# Exploring a minibinder's interface with SgcB

The binder covers a patch of Escherichia coli SgcB, a putative phosphotransferase enzyme IIB component. This surface combines a glycine- and threonine-containing loop, the helix that follows it, a nearby arginine and a hydrophobic stretch bearing leucine and isoleucine.

Target sequence: MKKILVACGTGMSTSTMIAHKLQEFLTEQGISATTAQCCLNEIPLNCNGMDLIVTSMRTNSDYGIPTLNGAALLTGINDDALKQQIKALLTQ

Starting binder, 66 residues: SRSQRKIDIFVRNFREFKRWFERNGYSRSFIEEFFRELVEEILGEVFEGDEDDIQEVIRRLRRELN

Predicted complex (target, then binder):
């Protein structure tokens, strides 16, 4: 069971949709995963034990856990590259 | 054009996301928050700060909310 933290800047609505798109993709790939949500400034409090962090926007922080900008899951633009990165990180 | 294709894709995705939120019991105000977060956090980078494209996307997304 993989654990993913989804984080957005101000509210929970973009992270809710990102979490949905992630779960949809990971289910298609046969990867068992759960998601949790928080605001960007709460990542340090919530990242312990997570396999991946996916954000709604670019960050410059190092949390000690693989971190990806998940905006392409919302835009549908260049999202294949992001999906390949997610799969690689979760299956190694 | 590449720019128009990006706009069309983005608006189509928003429409699908709005429908998903509605089916799953999210309020109109939650969907409006989603719109505002897209504008604030995502459109600038996706459209590389092109104000004409950004305003066109905003116009079309606002129409979808009506």
């Amino acid at each position: 069971m993989k654990k993913i933290l989804v984080a957005c800047g101000t509210g929970m609505s973009t992270s809710t949709m990102i979490a949905h798109k992630l779960q949809e993709f990971l289910t298609e790939q046969g990867i068992s995963a759960t998601t949790a949500q928080c605001c960007l400034n709460e990542i340090p409090l919530n990242c312990n034990g997570m396999d991946l962090i996916v954000t709604s926007m670019r960050t410059n922080s190092d949390y000690g856990i693989p971190t990806l900008n998940g905006a392409a899951l919302l835009t549908g633009i260049n999202d294949d590259a992001l999906k390949q990165q997610i799969k690689a990180l979760l299956t190694q | 054009s590449r720019s128009q294709r990006k706009i069309d894709i983005f608006v189509r995705n928003f429409r699908e996301f709005k429908r998903w939120f509605e089916r799953n019991g999210y309020s109109r105000s939650f969907i409006e928050e989603f719109f505002r977060e897209l504008v604030e956090e995502i459109l600038g980078e996706v459209f590389e700060g092109d104000e004409d494209d950004i305003q066109e996307v905003i116009r079309r997304l606002r129409r979808e909310l009506n």

All structures and shifts in binding here come from computation, not experiment. Each step mutates the template, the best binder so far.

## Step 1: aspartate in place of Glu33, methionine in place of Glu41

What does replacing two glutamates on the binder's second helix do?

Prediction: Little change is expected. Met41 packs against target Thr10 but gives up hydrogen bonds to it and target Ser56. Position 33 stays peripheral.

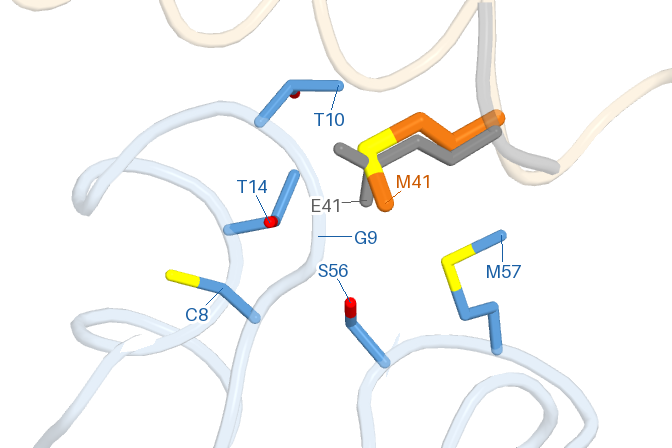
Methionine (orange) in place of Glu41 (gray), near target Thr10, Ser56 and Met57 (blue). Each close-up shows one of several predicted models, with close polar atoms joined by dashes; only those that persist from model to model count as bonds in the text.

## Step 2: valine in place of Phe10, aspartate in place of Glu45

How do two smaller side chains fare?

Prediction: The pair is expected to help. Val10, on the first helix, keeps contact with target Thr75 and adds Ile77, while Asp45 preserves the salt bridge to target Arg58. Neither earns sole credit, and both enter the template.

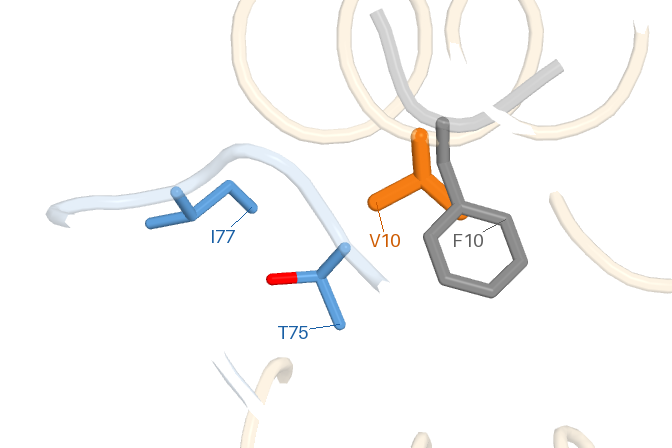
Valine in place of Phe10, near target Thr75 and Ile77.

## Step 3: alanine in place of Arg63

Does this third-helix charge matter?

Prediction: Binding is expected to hold steady. Neither side chain makes lasting contact with the target.

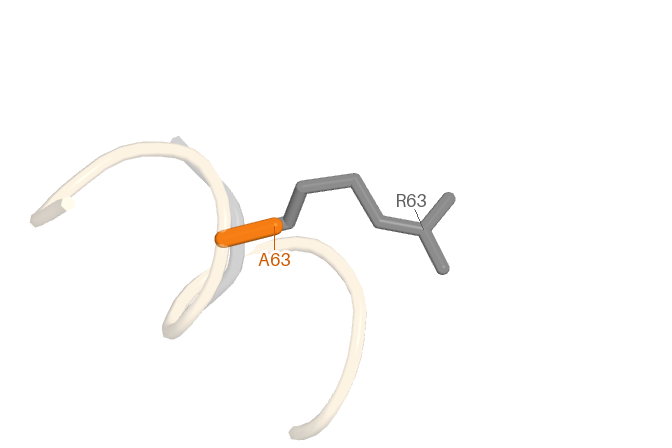
Alanine in place of Arg63, with no target residue nearby.

## Step 4: arginine in place of Asn13

What follows from adding positive charge to the first helix?

Prediction: This is expected to hurt. Arg13 still touches target Thr75 and adds backbone hydrogen bonds to target Leu73 and Leu74, but approaches the target's positive Lys21. Repulsion may contribute, as may lost packing by binder Ile9 and Val10.

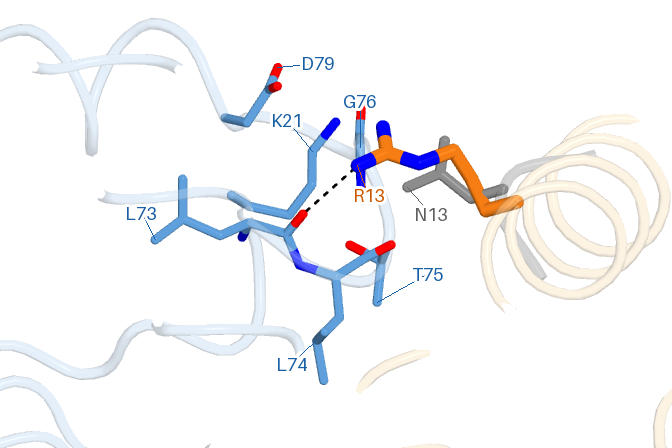
Arginine in place of Asn13, near target Lys21, Leu73 and Leu74.

## Step 5: leucine in place of Glu33

Does a hydrophobic residue suit this position?

Prediction: No real difference is expected. Leucine rests against target Ser13 as glutamate does, but cannot keep the hydrogen bond to the target's Met12 backbone.

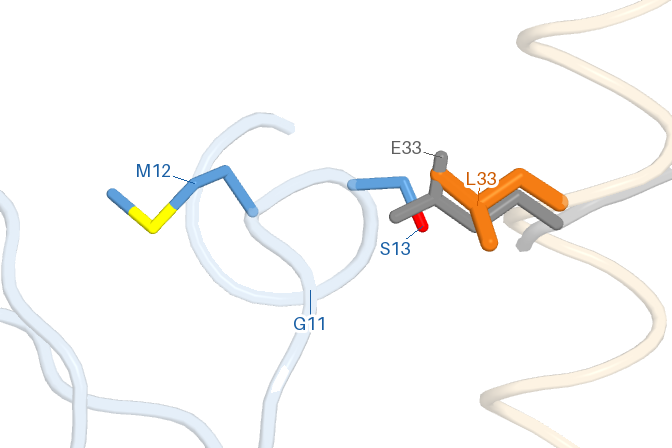
Leucine in place of Glu33, near target Met12 and Ser13.

## Step 6: tyrosines in place of Ile9 and Asp45

What do two aromatic rings bring?

Prediction: The expected effect is neutral. Tyr45 trades the salt bridge for packing against target Arg58 and Ala71 and hydrogen bonds to target Ser56 and Asn69. Tyr9 keeps target Ile77 but loses Gly76. Gains and losses may cancel.

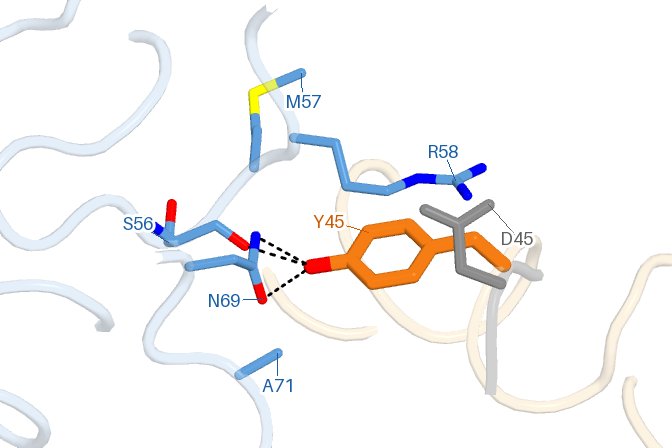
Tyrosine in place of Asp45, near target Ser56, Arg58 and Asn69.

## Step 7: glutamine in place of Leu38

How does an amide fare midway along the second helix?

Prediction: The mutation is expected to hurt. Leucine only grazes target Thr14 and Leu74, whereas glutamine packs against target Thr10 and Thr14 and hydrogen-bonds to the former. That bond may not repay the cost of removing an amide from water.

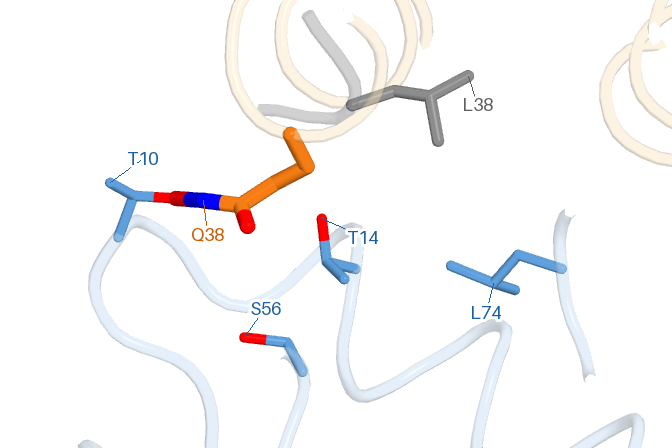
Glutamine in place of Leu38, near target Thr10, Thr14 and Leu74.

## Step 8: serine in place of Glu41

What if this side chain becomes small and uncharged?

Prediction: Serine is expected to help, and joins the template. It keeps contact with target Met57 while losing the hydrogen bond to target Thr10. Elsewhere, binder Asn13 gains a hydrogen bond and Phe30 gains packing, but the local contacts do not explain the benefit.

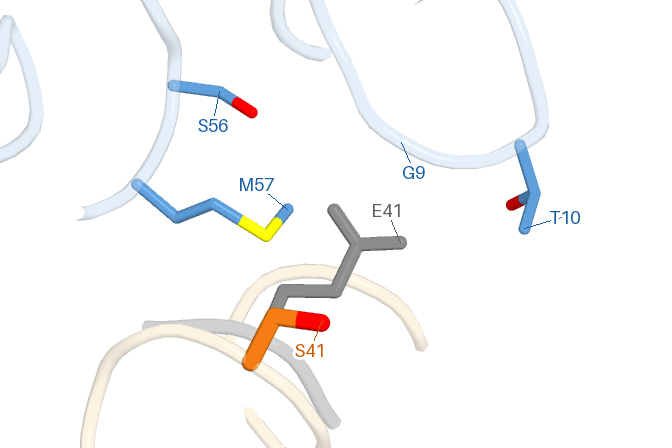
Serine in place of Glu41, near target Thr10 and Met57.

## Step 9: valine in place of Phe17

What does removing this first-helix ring do?

Prediction: It is expected to help, so Val17 is carried forward. Phenylalanine touches target Met17, Lys21 and Leu74; valine reaches only the methionine. Less bulk may let neighbors settle, since binder Asn13 now hydrogen-bonds to target Lys21 and binder Phe21 meets target Ser13.

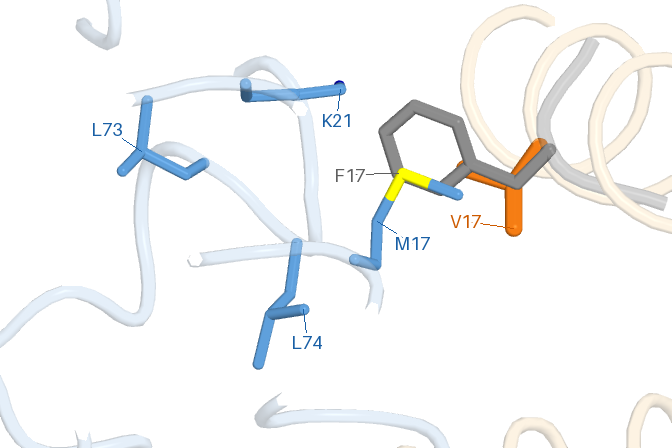
Valine in place of Phe17, near target Met17, Lys21 and Leu74.

## Step 10: lysine in place of Phe30

Does charge suit the start of the second helix?

Prediction: Expected binding stays level. Phenylalanine covers target Met12, Ser13 and Thr16, while lysine keeps only the serine. New hydrogen bonds from binder Glu33 may compensate.

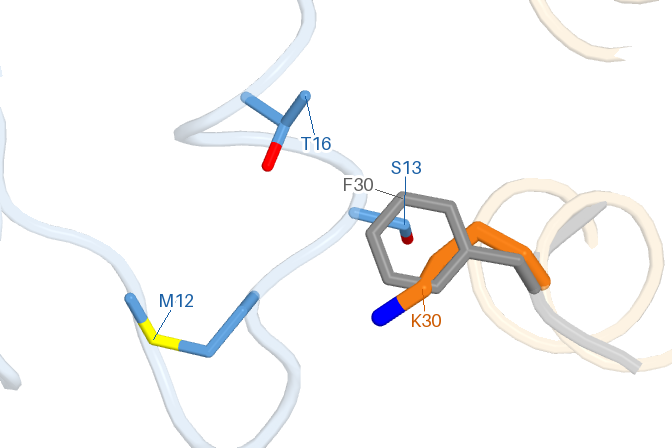
Lysine in place of Phe30, near target Met12, Ser13 and Thr16.

## Step 11: arginine in place of Asn13, serine in place of Val17

How do these neighboring mutations combine?

Prediction: Together they are expected to make little difference. Ser17 retains contact with target Met17. Arg13 loses asparagine's hydrogen bond to target Lys21 and brings like charges together, perhaps offset by its new salt bridge to target Asp79.

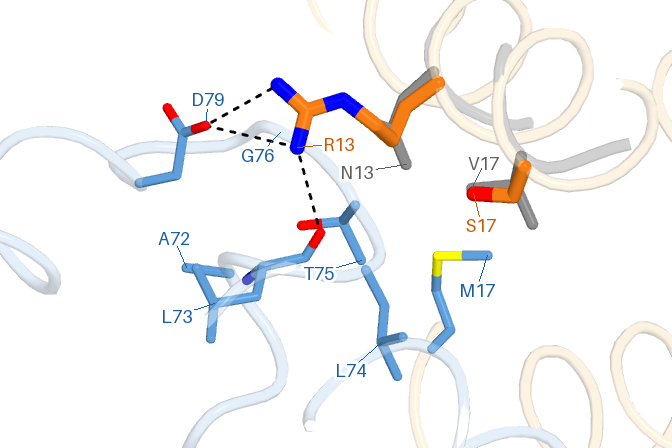
Arginine and serine in place of Asn13 and Val17, near target Met17, Leu73 and Asp79.

## Step 12: serine in place of Phe30

What happens when this ring gives way to a hydroxyl?

Prediction: No appreciable shift is expected. The ring's packing disappears, and a backbone hydrogen bond to target Ser13 passes from binder Phe34 to Ser30.

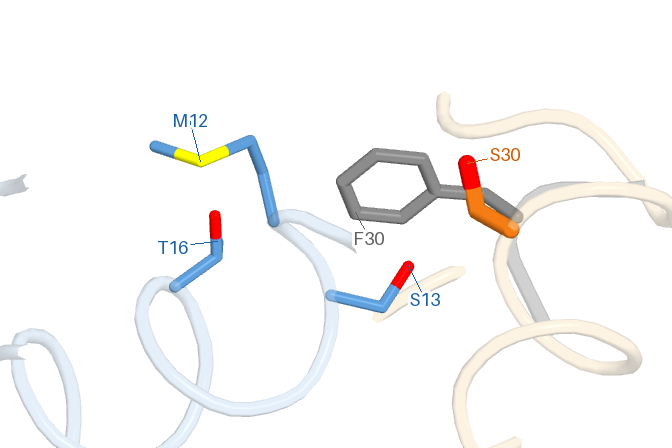
Serine in place of Phe30, near target Met12, Ser13 and Thr16.

## Step 13: glutamate in place of Ser41

What does restoring the original residue do?

Prediction: The reversal is expected to be neutral. Both residues touch target Met57, and binder Glu37 gains hydrogen bonds. Serine stays, though its earlier advantage may depend on context, as the template now carries Val17.

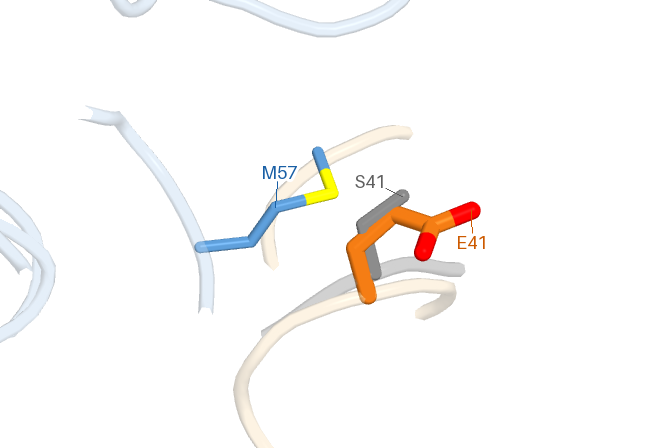
Glutamate in place of Ser41, near target Met57.

## Step 14: phenylalanine in place of Val10, glutamine in place of Val17

How does the first helix take larger residues?

Prediction: This combination is expected to hurt. Phe10 adds contact with target Thr75, and Gln17 adds hydrogen bonds to the target's Leu73 and Leu74 backbone. However, binder Asn13 loses its bond to target Lys21, suggesting that added bulk disturbs neighbors.

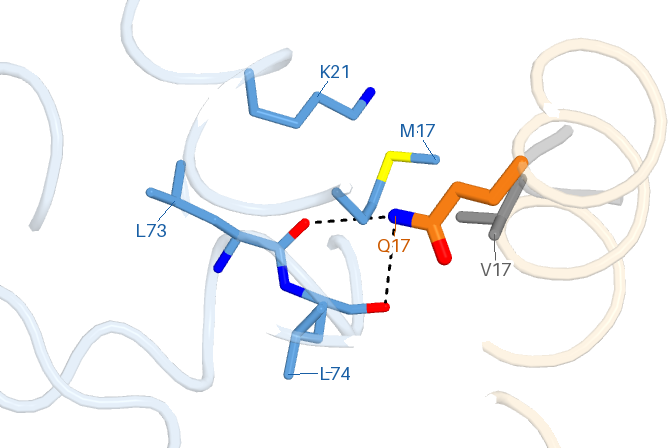
Glutamine in place of Val17, near target Met17, Leu73 and Leu74.

## Step 15: arginine in place of Lys6, glutamine in place of Glu33

Do two conservative swaps register?

Prediction: They are expected to leave binding much the same. Arg6 keeps contact with target Ile77, and Gln33 hydrogen-bonds to target Ser13 instead of the Met12 backbone.

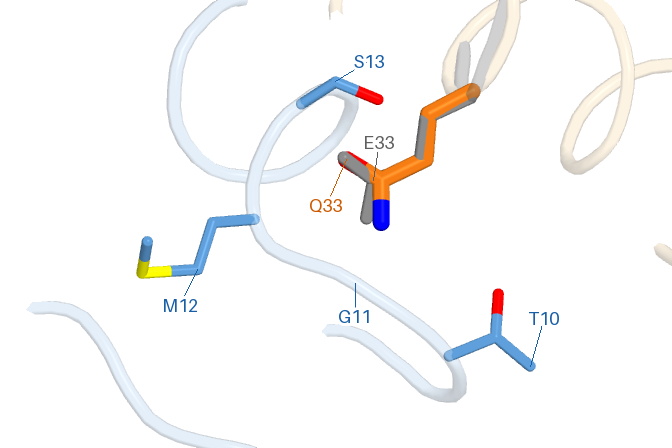
Glutamine in place of Glu33, near target Gly11, Met12 and Ser13.

## Step 16: glutamine in place of Phe30

How does an amide compare with the ring?

Prediction: The two are expected to perform alike. As with serine, packing gives way to a backbone hydrogen bond with target Ser13.

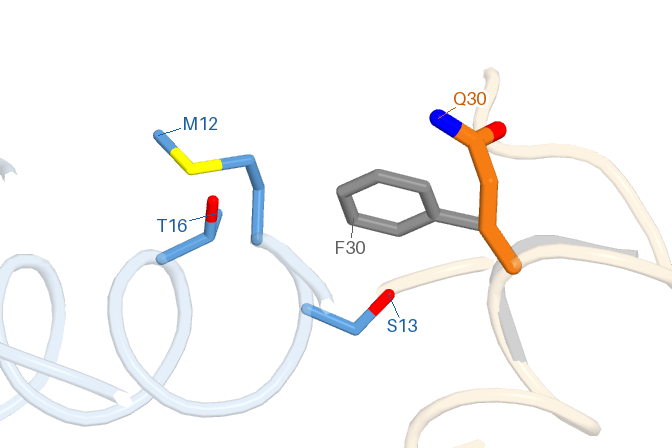
Glutamine in place of Phe30, near target Met12, Ser13 and Thr16.

## Step 17: histidine in place of Val10

Does a polar ring suit this position?

Prediction: Histidine is expected to hurt greatly. It touches target Thr75 as well as Ile77, but binder Lys6, Ile9 and Asn13 each lose a contact. The ring probably fits this largely nonpolar patch less well than compact valine.

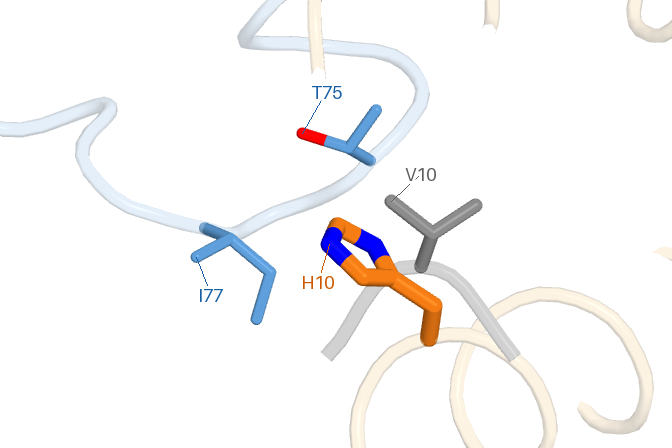
Histidine in place of Val10, near target Thr75 and Ile77.

## Step 18: leucine in place of Phe34, histidine in place of Glu37

What comes of reshaping the second helix's central face?

Prediction: Little net effect is expected. Leu34 keeps target Leu74 but loses Ser13, Thr14 and Met17. His37 exchanges a hydrogen bond to target Thr10 for one to the Ser56 backbone and adds packing against target Ser56 and Met57, possibly compensating.

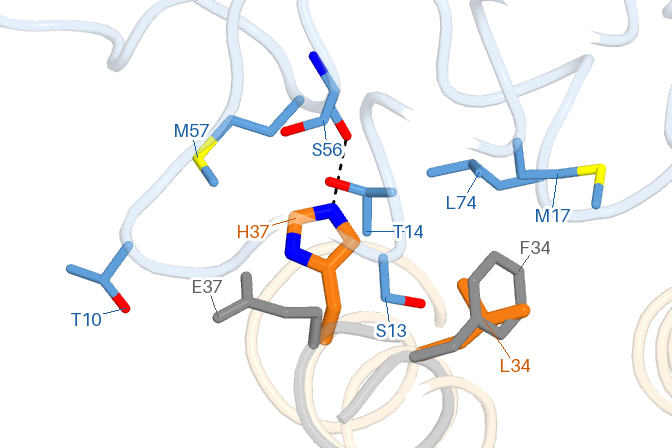
Leucine and histidine in place of Phe34 and Glu37, near target Thr14, Ser56 and Leu74.

## Step 19: tryptophan in place of Phe34, glutamate in place of Asp45

What if both residues grow but keep their character?

Prediction: The pair is expected to hurt substantially. Glu45 retains the salt bridge, while Trp34 keeps packing against target Met17 but no longer against Ser13, Thr14 or Leu74. An oversized ring is a plausible cause, though neither mutation is tested alone.

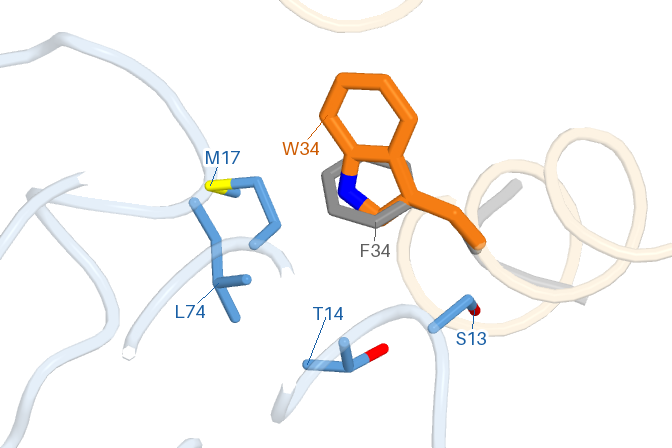
Tryptophan in place of Phe34, near target Ser13, Thr14, Met17 and Leu74.

## What SgcB wants from a binder

The best design carries Val10, Val17, Ser41 and Asp45, and is predicted to bind far better than the start, with a confidently modelled interface.

Final sequence: SRSQRKIDIVVRNFREVKRWFERNGYSRSFIEEFFRELVESILGDVFEGDEDDIQEVIRRLRRELN

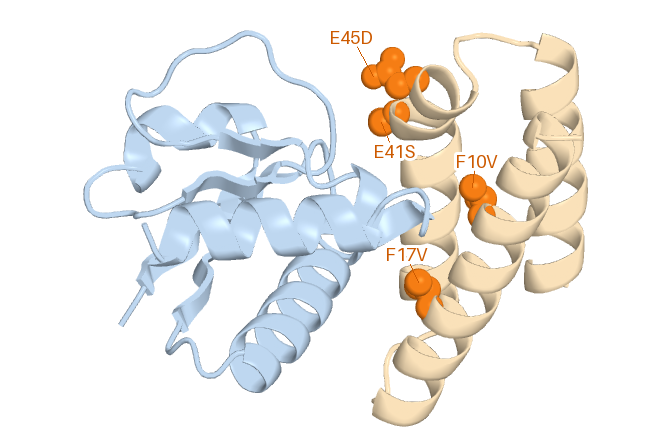
The final complex, with the target pale blue, the binder pale orange and mutated side chains as orange spheres.

On the binder's first helix, the predictions favor compact hydrophobic residues at 10 and 17, facing target Ile77 and Met17. Between them, Asn13 hydrogen-bonds to target Lys21 and the Leu74 backbone. Binder Trp20 and Phe21, never varied, also cover target Met17.

On the second helix, they favor hydrophobic Phe34 and Leu38 against target Leu74, serine at 41 (though glutamate matches it in the final setting), and aspartate at 45 beside target Arg58, where tyrosine is also tolerated in a paired mutation. Binder positions 30 and 33 accept varied side chains.

The predictions argue against rings at binder position 10, glutamine at 38, arginine alone at 13 and, less certainly, tryptophan at 34. Extra hydrogen bonds do not reliably improve modelled binding, so judge each side chain by its effect on its neighbors too.